# Antibody recognition of an actinomycete thioredoxin-like domain

The site on this thioredoxin-like fold domain-containing protein from Actinomycetota posed a mixed chemical problem. Its loops and short helical stretch placed prolines and other nonpolar groups beside charged side chains and backbone polar groups, so an antibody Fv had to cover greasy surface without stranding polar atoms.

Target sequence: MSSYLLDKESEELLIAVIKNDCPTCQLLIPTLDNLGKAGKVTVVLQDEIDFPSEADWVIDDKELEVSWNLNLDSVPTLLHFKNGREIERTVGWSREEWRKITGDSTLGDDLPEFKPG

Starting Fv: VH: DVQLQESGPSLVKPSQTLSLTCSVTGDSVRIKSWSWIRKFPGNRLEYMGFVDQTGRTEYNPSLKSRISITRDTSKNQYYLDLNSVTTEDTATYYCANDPLDYWGQGTLVTVSA VL: DIVLTQSPATLSVTPGNSVSLSCRASQSVGYLLHWYQQKSHESPRLLIKYASTLESGIPSRFSGSGSGTDFTLSINSVETEDFGMYFCQQDRYSLSTFGGGTKLEIK

Residues are numbered sequentially along each chain, with no antibody numbering scheme. All structures and shifts in binding were computed, not measured. Binder residues are marked heavy or light, and the residues they touch belong to the target. Each variant was built on and compared with the reference, the best design up to that point.

## The target's C-terminal tail and its surroundings

Heavy D52N changed a CDR-H2 aspartate that only grazed P116. The variant was predicted to be far less able to bind the target, and was dropped. No reliable bound structure emerged. So faint a contact did not explain the loss, though the carboxylate may have supported the loop's shape.

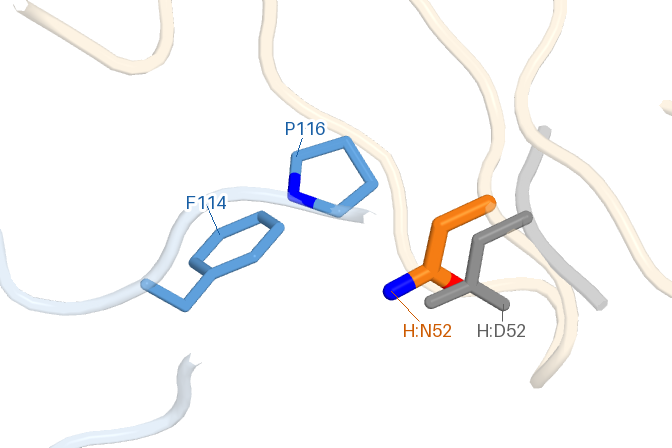
Heavy D52N near target F114 and P116, with the old side chain gray, the new one orange and target residues blue. Dashes in these pictures mark polar contacts in a single prediction; only those that persist from model to model count as bonds in the text.

Light T53Q and light R92F came together. T53 had no lasting contact, while R92 lay against L27 and hydrogen-bonded to the D110 backbone. Following these changes, the target was expected to be bound better, and the pair entered the reference. Q53 hydrogen-bonded to N20, F92 packed against L27 and P112, and heavy D52 settled onto P116. Glutamine's reach and a ring between nonpolar residues could each have helped.

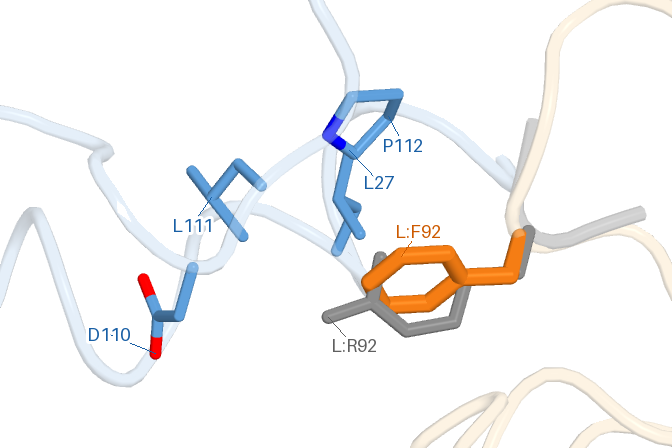
Light R92F with target L27, D110, L111 and P112.

Heavy R30Y and light Y93D replaced an arginine salt-bridged to D73 and a tyrosine resting on P112. This form was predicted to perform on a par with the reference and was not kept. Y30 found no steady partner, and D93 made a backbone hydrogen bond to K115. Either the old contacts mattered little or the effects cancelled.

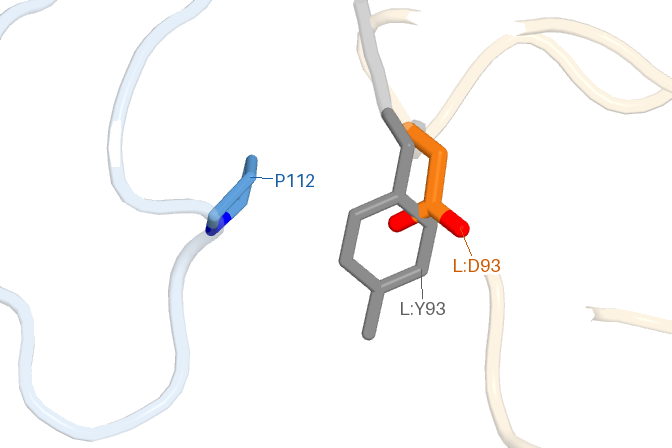
Light Y93D beside target P112.

Heavy S33R, at a serine hydrogen-bonded to the G117 backbone, was evaluated next, and the computed call was unfavorable. R33 packed against P116 but gave up that bond and brought positive charge close to K115, a probable source of repulsion. Serine stayed.

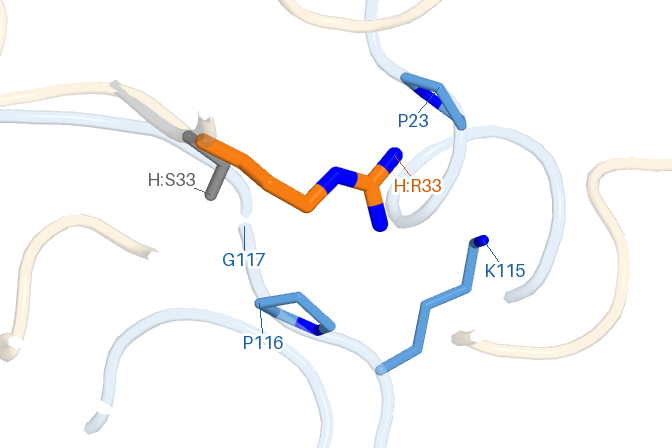
Heavy S33R among target P23, K115, P116 and G117.

## Light CDR-L2 and the target's N20–Q26 stretch

Light Q53T restored the original threonine in place of the glutamine bonded to N20. The predicted call was worse, so glutamine remained. T53 held no steady contact, presumably being too short. This reversal showed that Q53 contributed in its own right, while leaving the share of light F92 unknown.

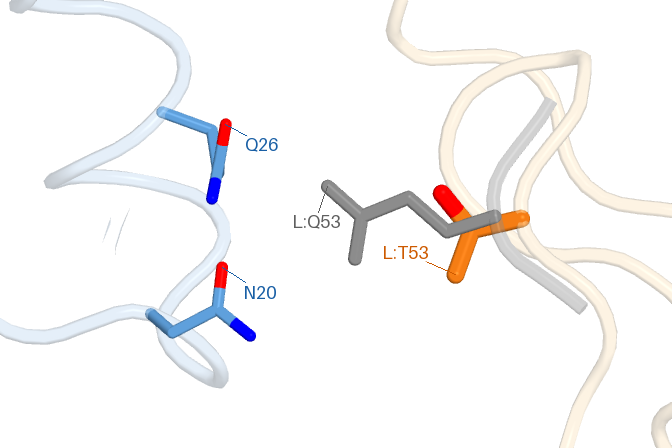
Light Q53T near target N20 and Q26.

Light Y50Q was paired with light Y93V. Y50 packed against P23 and Q26 and hydrogen-bonded to D21 and the C22 backbone, and Y93 rested on P112. The variant showed far poorer predicted binding and was discarded. It could not be placed on the target with confidence. Losing the ring over P23 was a plausible cause, but the changes were not separated.

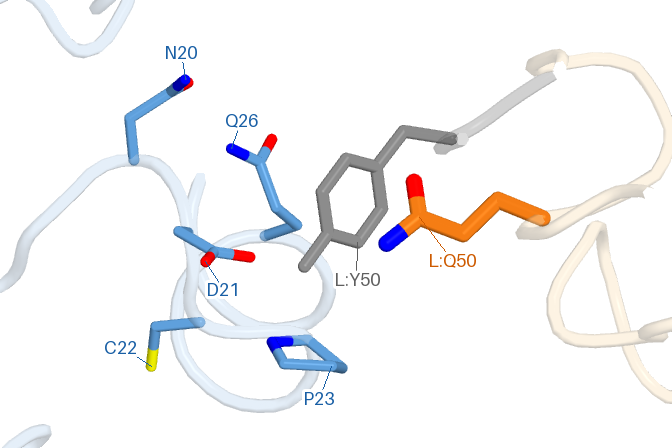
Light Y50Q facing target N20 through P23, and Q26.

Light Y50P changed that same tyrosine alone. This variant was thought to leave the Fv far less able to bind, and was set aside. P50 touched only Q26, and light K49 lost its salt bridge to D21, although heavy F50 gained contact with F114. Proline probably could not cover P23 and may have distorted the loop.

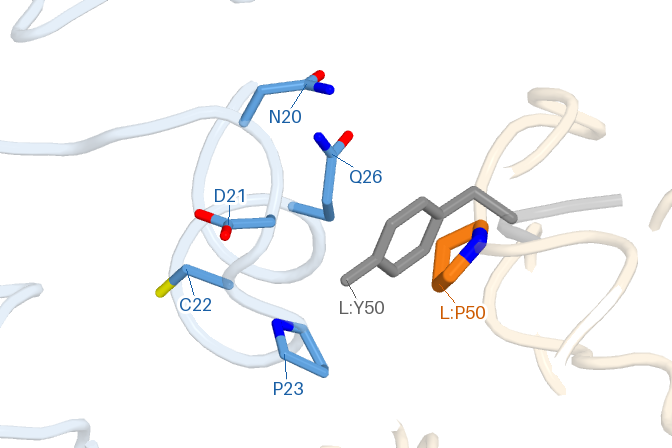
Light Y50P with target D21, C22, P23 and Q26.

Light Y50F removed just the hydroxyl, the group suited to bonding with D21 and C22. The target was then expected to be bound better, and this became the reference. F50 still packed against P23 and Q26, without the hydrogen bonds. The ring seemed to be the useful part, and the hydroxyl's bonds may not have repaid the cost of shedding water.

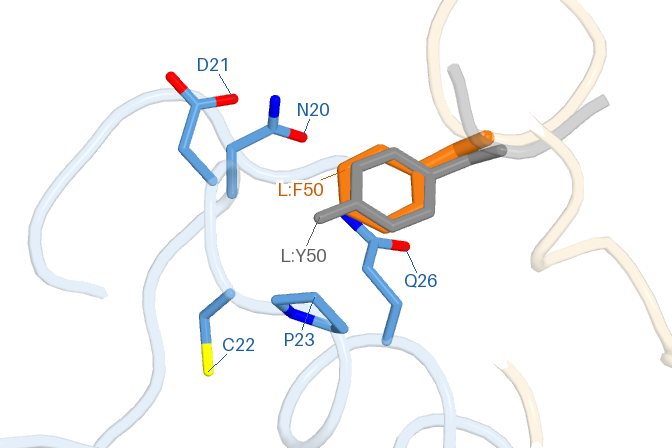
Light Y50F against target D21, C22, P23 and Q26.

Light S52N altered a serine with no stable target contact. The N52 form was modelled as performing level with the reference and was not adopted. Asparagine made no steady contact either, consistent with a position outside the interface.

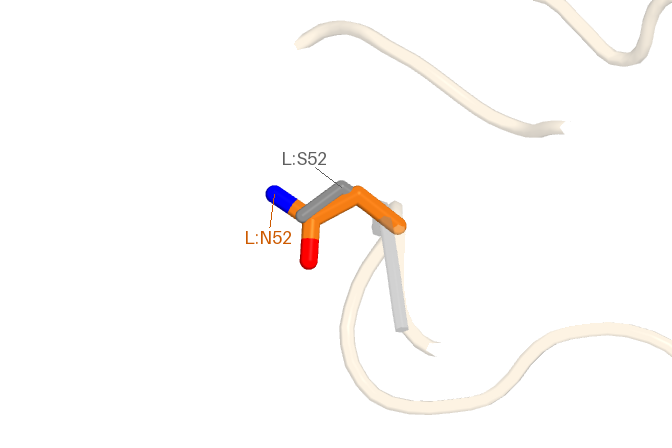
Light S52N, with no target residue near enough to draw.

## Target P23 and the charged contacts

Heavy P99S replaced a CDR-H3 proline lying against P23. Its predicted effect on binding was unfavorable, and proline was retained. S99 still touched P23, so the contacts alone gave no explanation. Proline may have stiffened the loop or offered a better nonpolar surface.

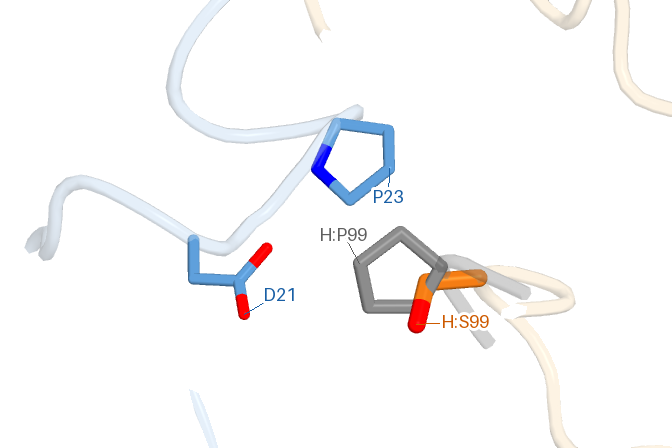
Heavy P99S near target D21 and P23.

Light F50M and light D91Y were introduced together. F50 covered P23 and Q26, while D91 touched P23 and held K115 through a salt bridge and a backbone hydrogen bond. The computed call was far worse, and neither change was kept. No dependable complex was obtained. Loss of the ring, loss of the charge pair or crowding by tyrosine could each have been responsible.

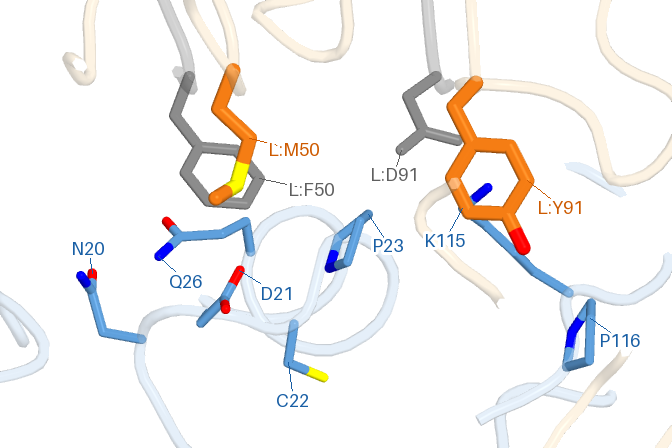
Light F50M and light D91Y with target P23, Q26, K115 and P116.

Heavy R30K and light K49R swapped basic residues that were salt-bridged to D73 and D21, respectively. The variant showed much poorer predicted binding and was rejected. K30 had no steady contact and R49 scarcely reached D21, so preserving charge had not preserved the pairings. Because losing heavy R30 had been tolerated in an earlier pair, suspicion fell more on light K49R, though it was never tested alone.

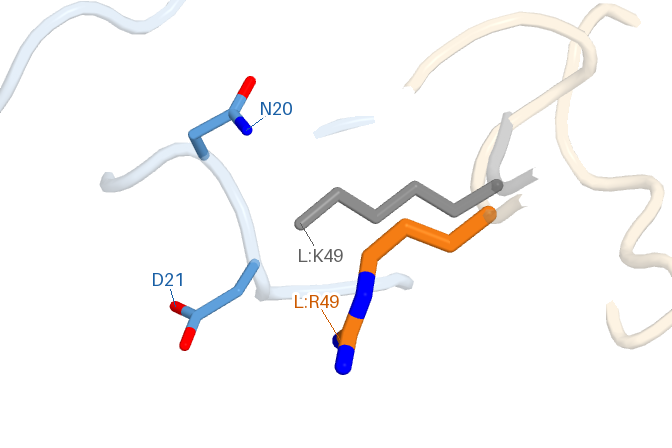
Light K49R beside target N20 and D21.

## The CDR3 loops between target P23 and the tail

Heavy D98Y accompanied light S94T. D98 only brushed P23, and S94 was in marginal contact with F114, K115 and P116. The variant was thought to bind the target better and became the reference. Y98 packed against P23 and P116 and hydrogen-bonded to K115, while T94 packed on F114 and bonded to its backbone.

Nearby, heavy K32, S33 and F50 gained packing on S74, P116 and F114, respectively, while heavy D52 left P116 and light Y93 left P112. The larger side chains probably filled loose space, but neither could be credited separately.

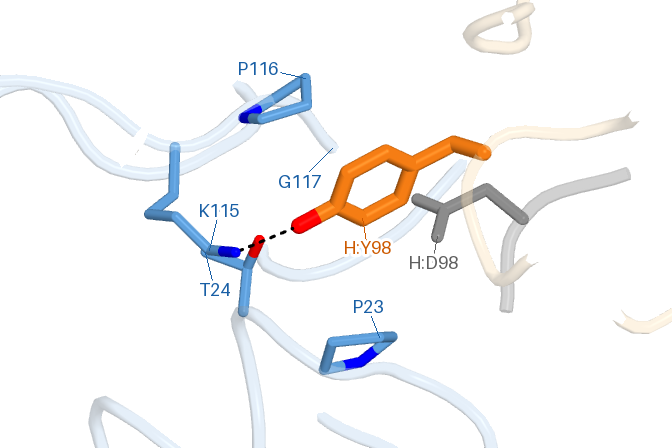
Heavy D98Y with target P23, T24, K115, P116 and G117.

Heavy K32R and heavy Y98V changed the lysine on S74 and the tyrosine spanning P23, K115 and P116. Afterwards the target was expected to be bound about as well as by the reference, which stood. R32 hydrogen-bonded to S74 and the D73 backbone, V98 kept only P116, and light L32 slipped off Q26. The new bonds may have offset the lost contacts.

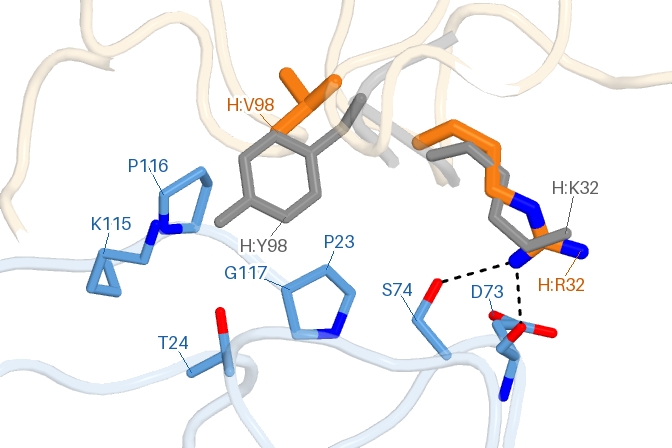
Heavy Y98V and heavy K32R with target P23, D73, S74, K115 and P116.

Heavy Y98H and light F50L replaced that same tyrosine and the phenylalanine on P23 and Q26. This form was predicted to perform worse than the reference and was not pursued. H98 touched only P116, whereas L50 kept both partners. Light H34 gained contact with P23, but light D91 lost it, and heavy S33 lost its bond to G117. Smaller side chains may have enclosed P23 less well, though either change could have dominated.

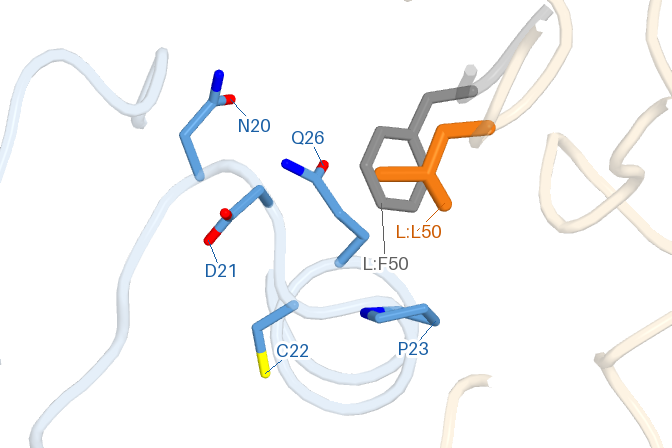
Light F50L facing target D21, C22, P23 and Q26.

Light F50Y and light T94A were evaluated together, at the ring on P23 and Q26 and the threonine packed and bonded to F114. The computed call was neutral, leaving the reference in place. Y50 kept the packing and bonded to the N20 and C22 backbones, while A94 retained only packing on F114.

Light Y93 regained P112, heavy Y98 left P23, light K49 lost packing on D21, and heavy D101 came near the like-charged D21. These shifts did not clearly explain the tie, which suggested that phenylalanine's earlier advantage depended on its surroundings.

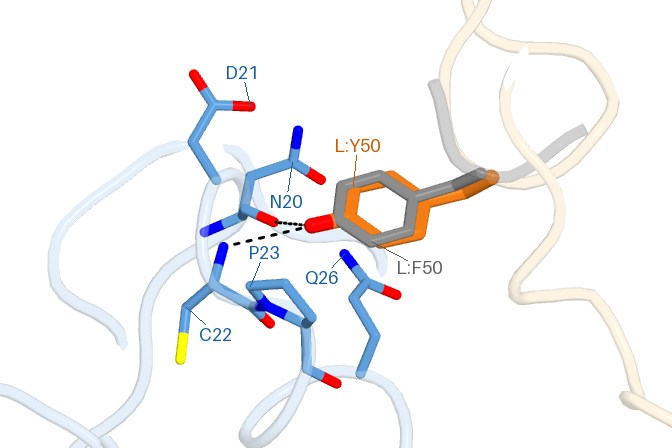
Light F50Y with target N20, C22, P23 and Q26.

## What the site favored

The best design carried heavy D98Y and light Y50F, T53Q, R92F and S94T. It was predicted to bind far better than the starting Fv, with a confidently modelled interface.

Final Fv: VH: DVQLQESGPSLVKPSQTLSLTCSVTGDSVRIKSWSWIRKFPGNRLEYMGFVDQTGRTEYNPSLKSRISITRDTSKNQYYLDLNSVTTEDTATYYCANYPLDYWGQGTLVTVSA VL: DIVLTQSPATLSVTPGNSVSLSCRASQSVGYLLHWYQQKSHESPRLLIKFASQLESGIPSRFSGSGSGTDFTLSINSVETEDFGMYFCQQDFYTLSTFGGGTKLEIK

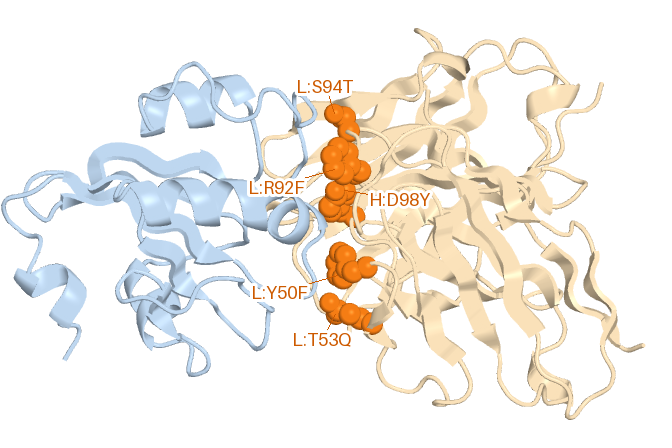
The whole final complex, with the target pale blue, the binder pale orange and side chains that differ from the start as orange spheres.

The predictions favored largely nonpolar cover around target P23: an aromatic ring at light 50, preferably phenylalanine, and proline at heavy 99. They also favored glutamine at light 53 to reach N20, and small, polar serine at heavy 33 beside G117. Heavy Y98 across P23 and P116, light F92 on L27 and P112, and light T94 on F114 suited the site, but arrived in pairs, and heavy 98 and light 94 tolerated smaller residues in some combinations.

Light K49 opposite D21 and light D91 opposite K115 looked worth preserving, on evidence from paired changes only. Heavy I31, F50, Q53 and R56 and light L32 also carried contacts but were never varied. The predictions argued against added positive charge near K115, non-aromatic residues at light 50, and replacing heavy D52 with asparagine, however slight its contact appeared.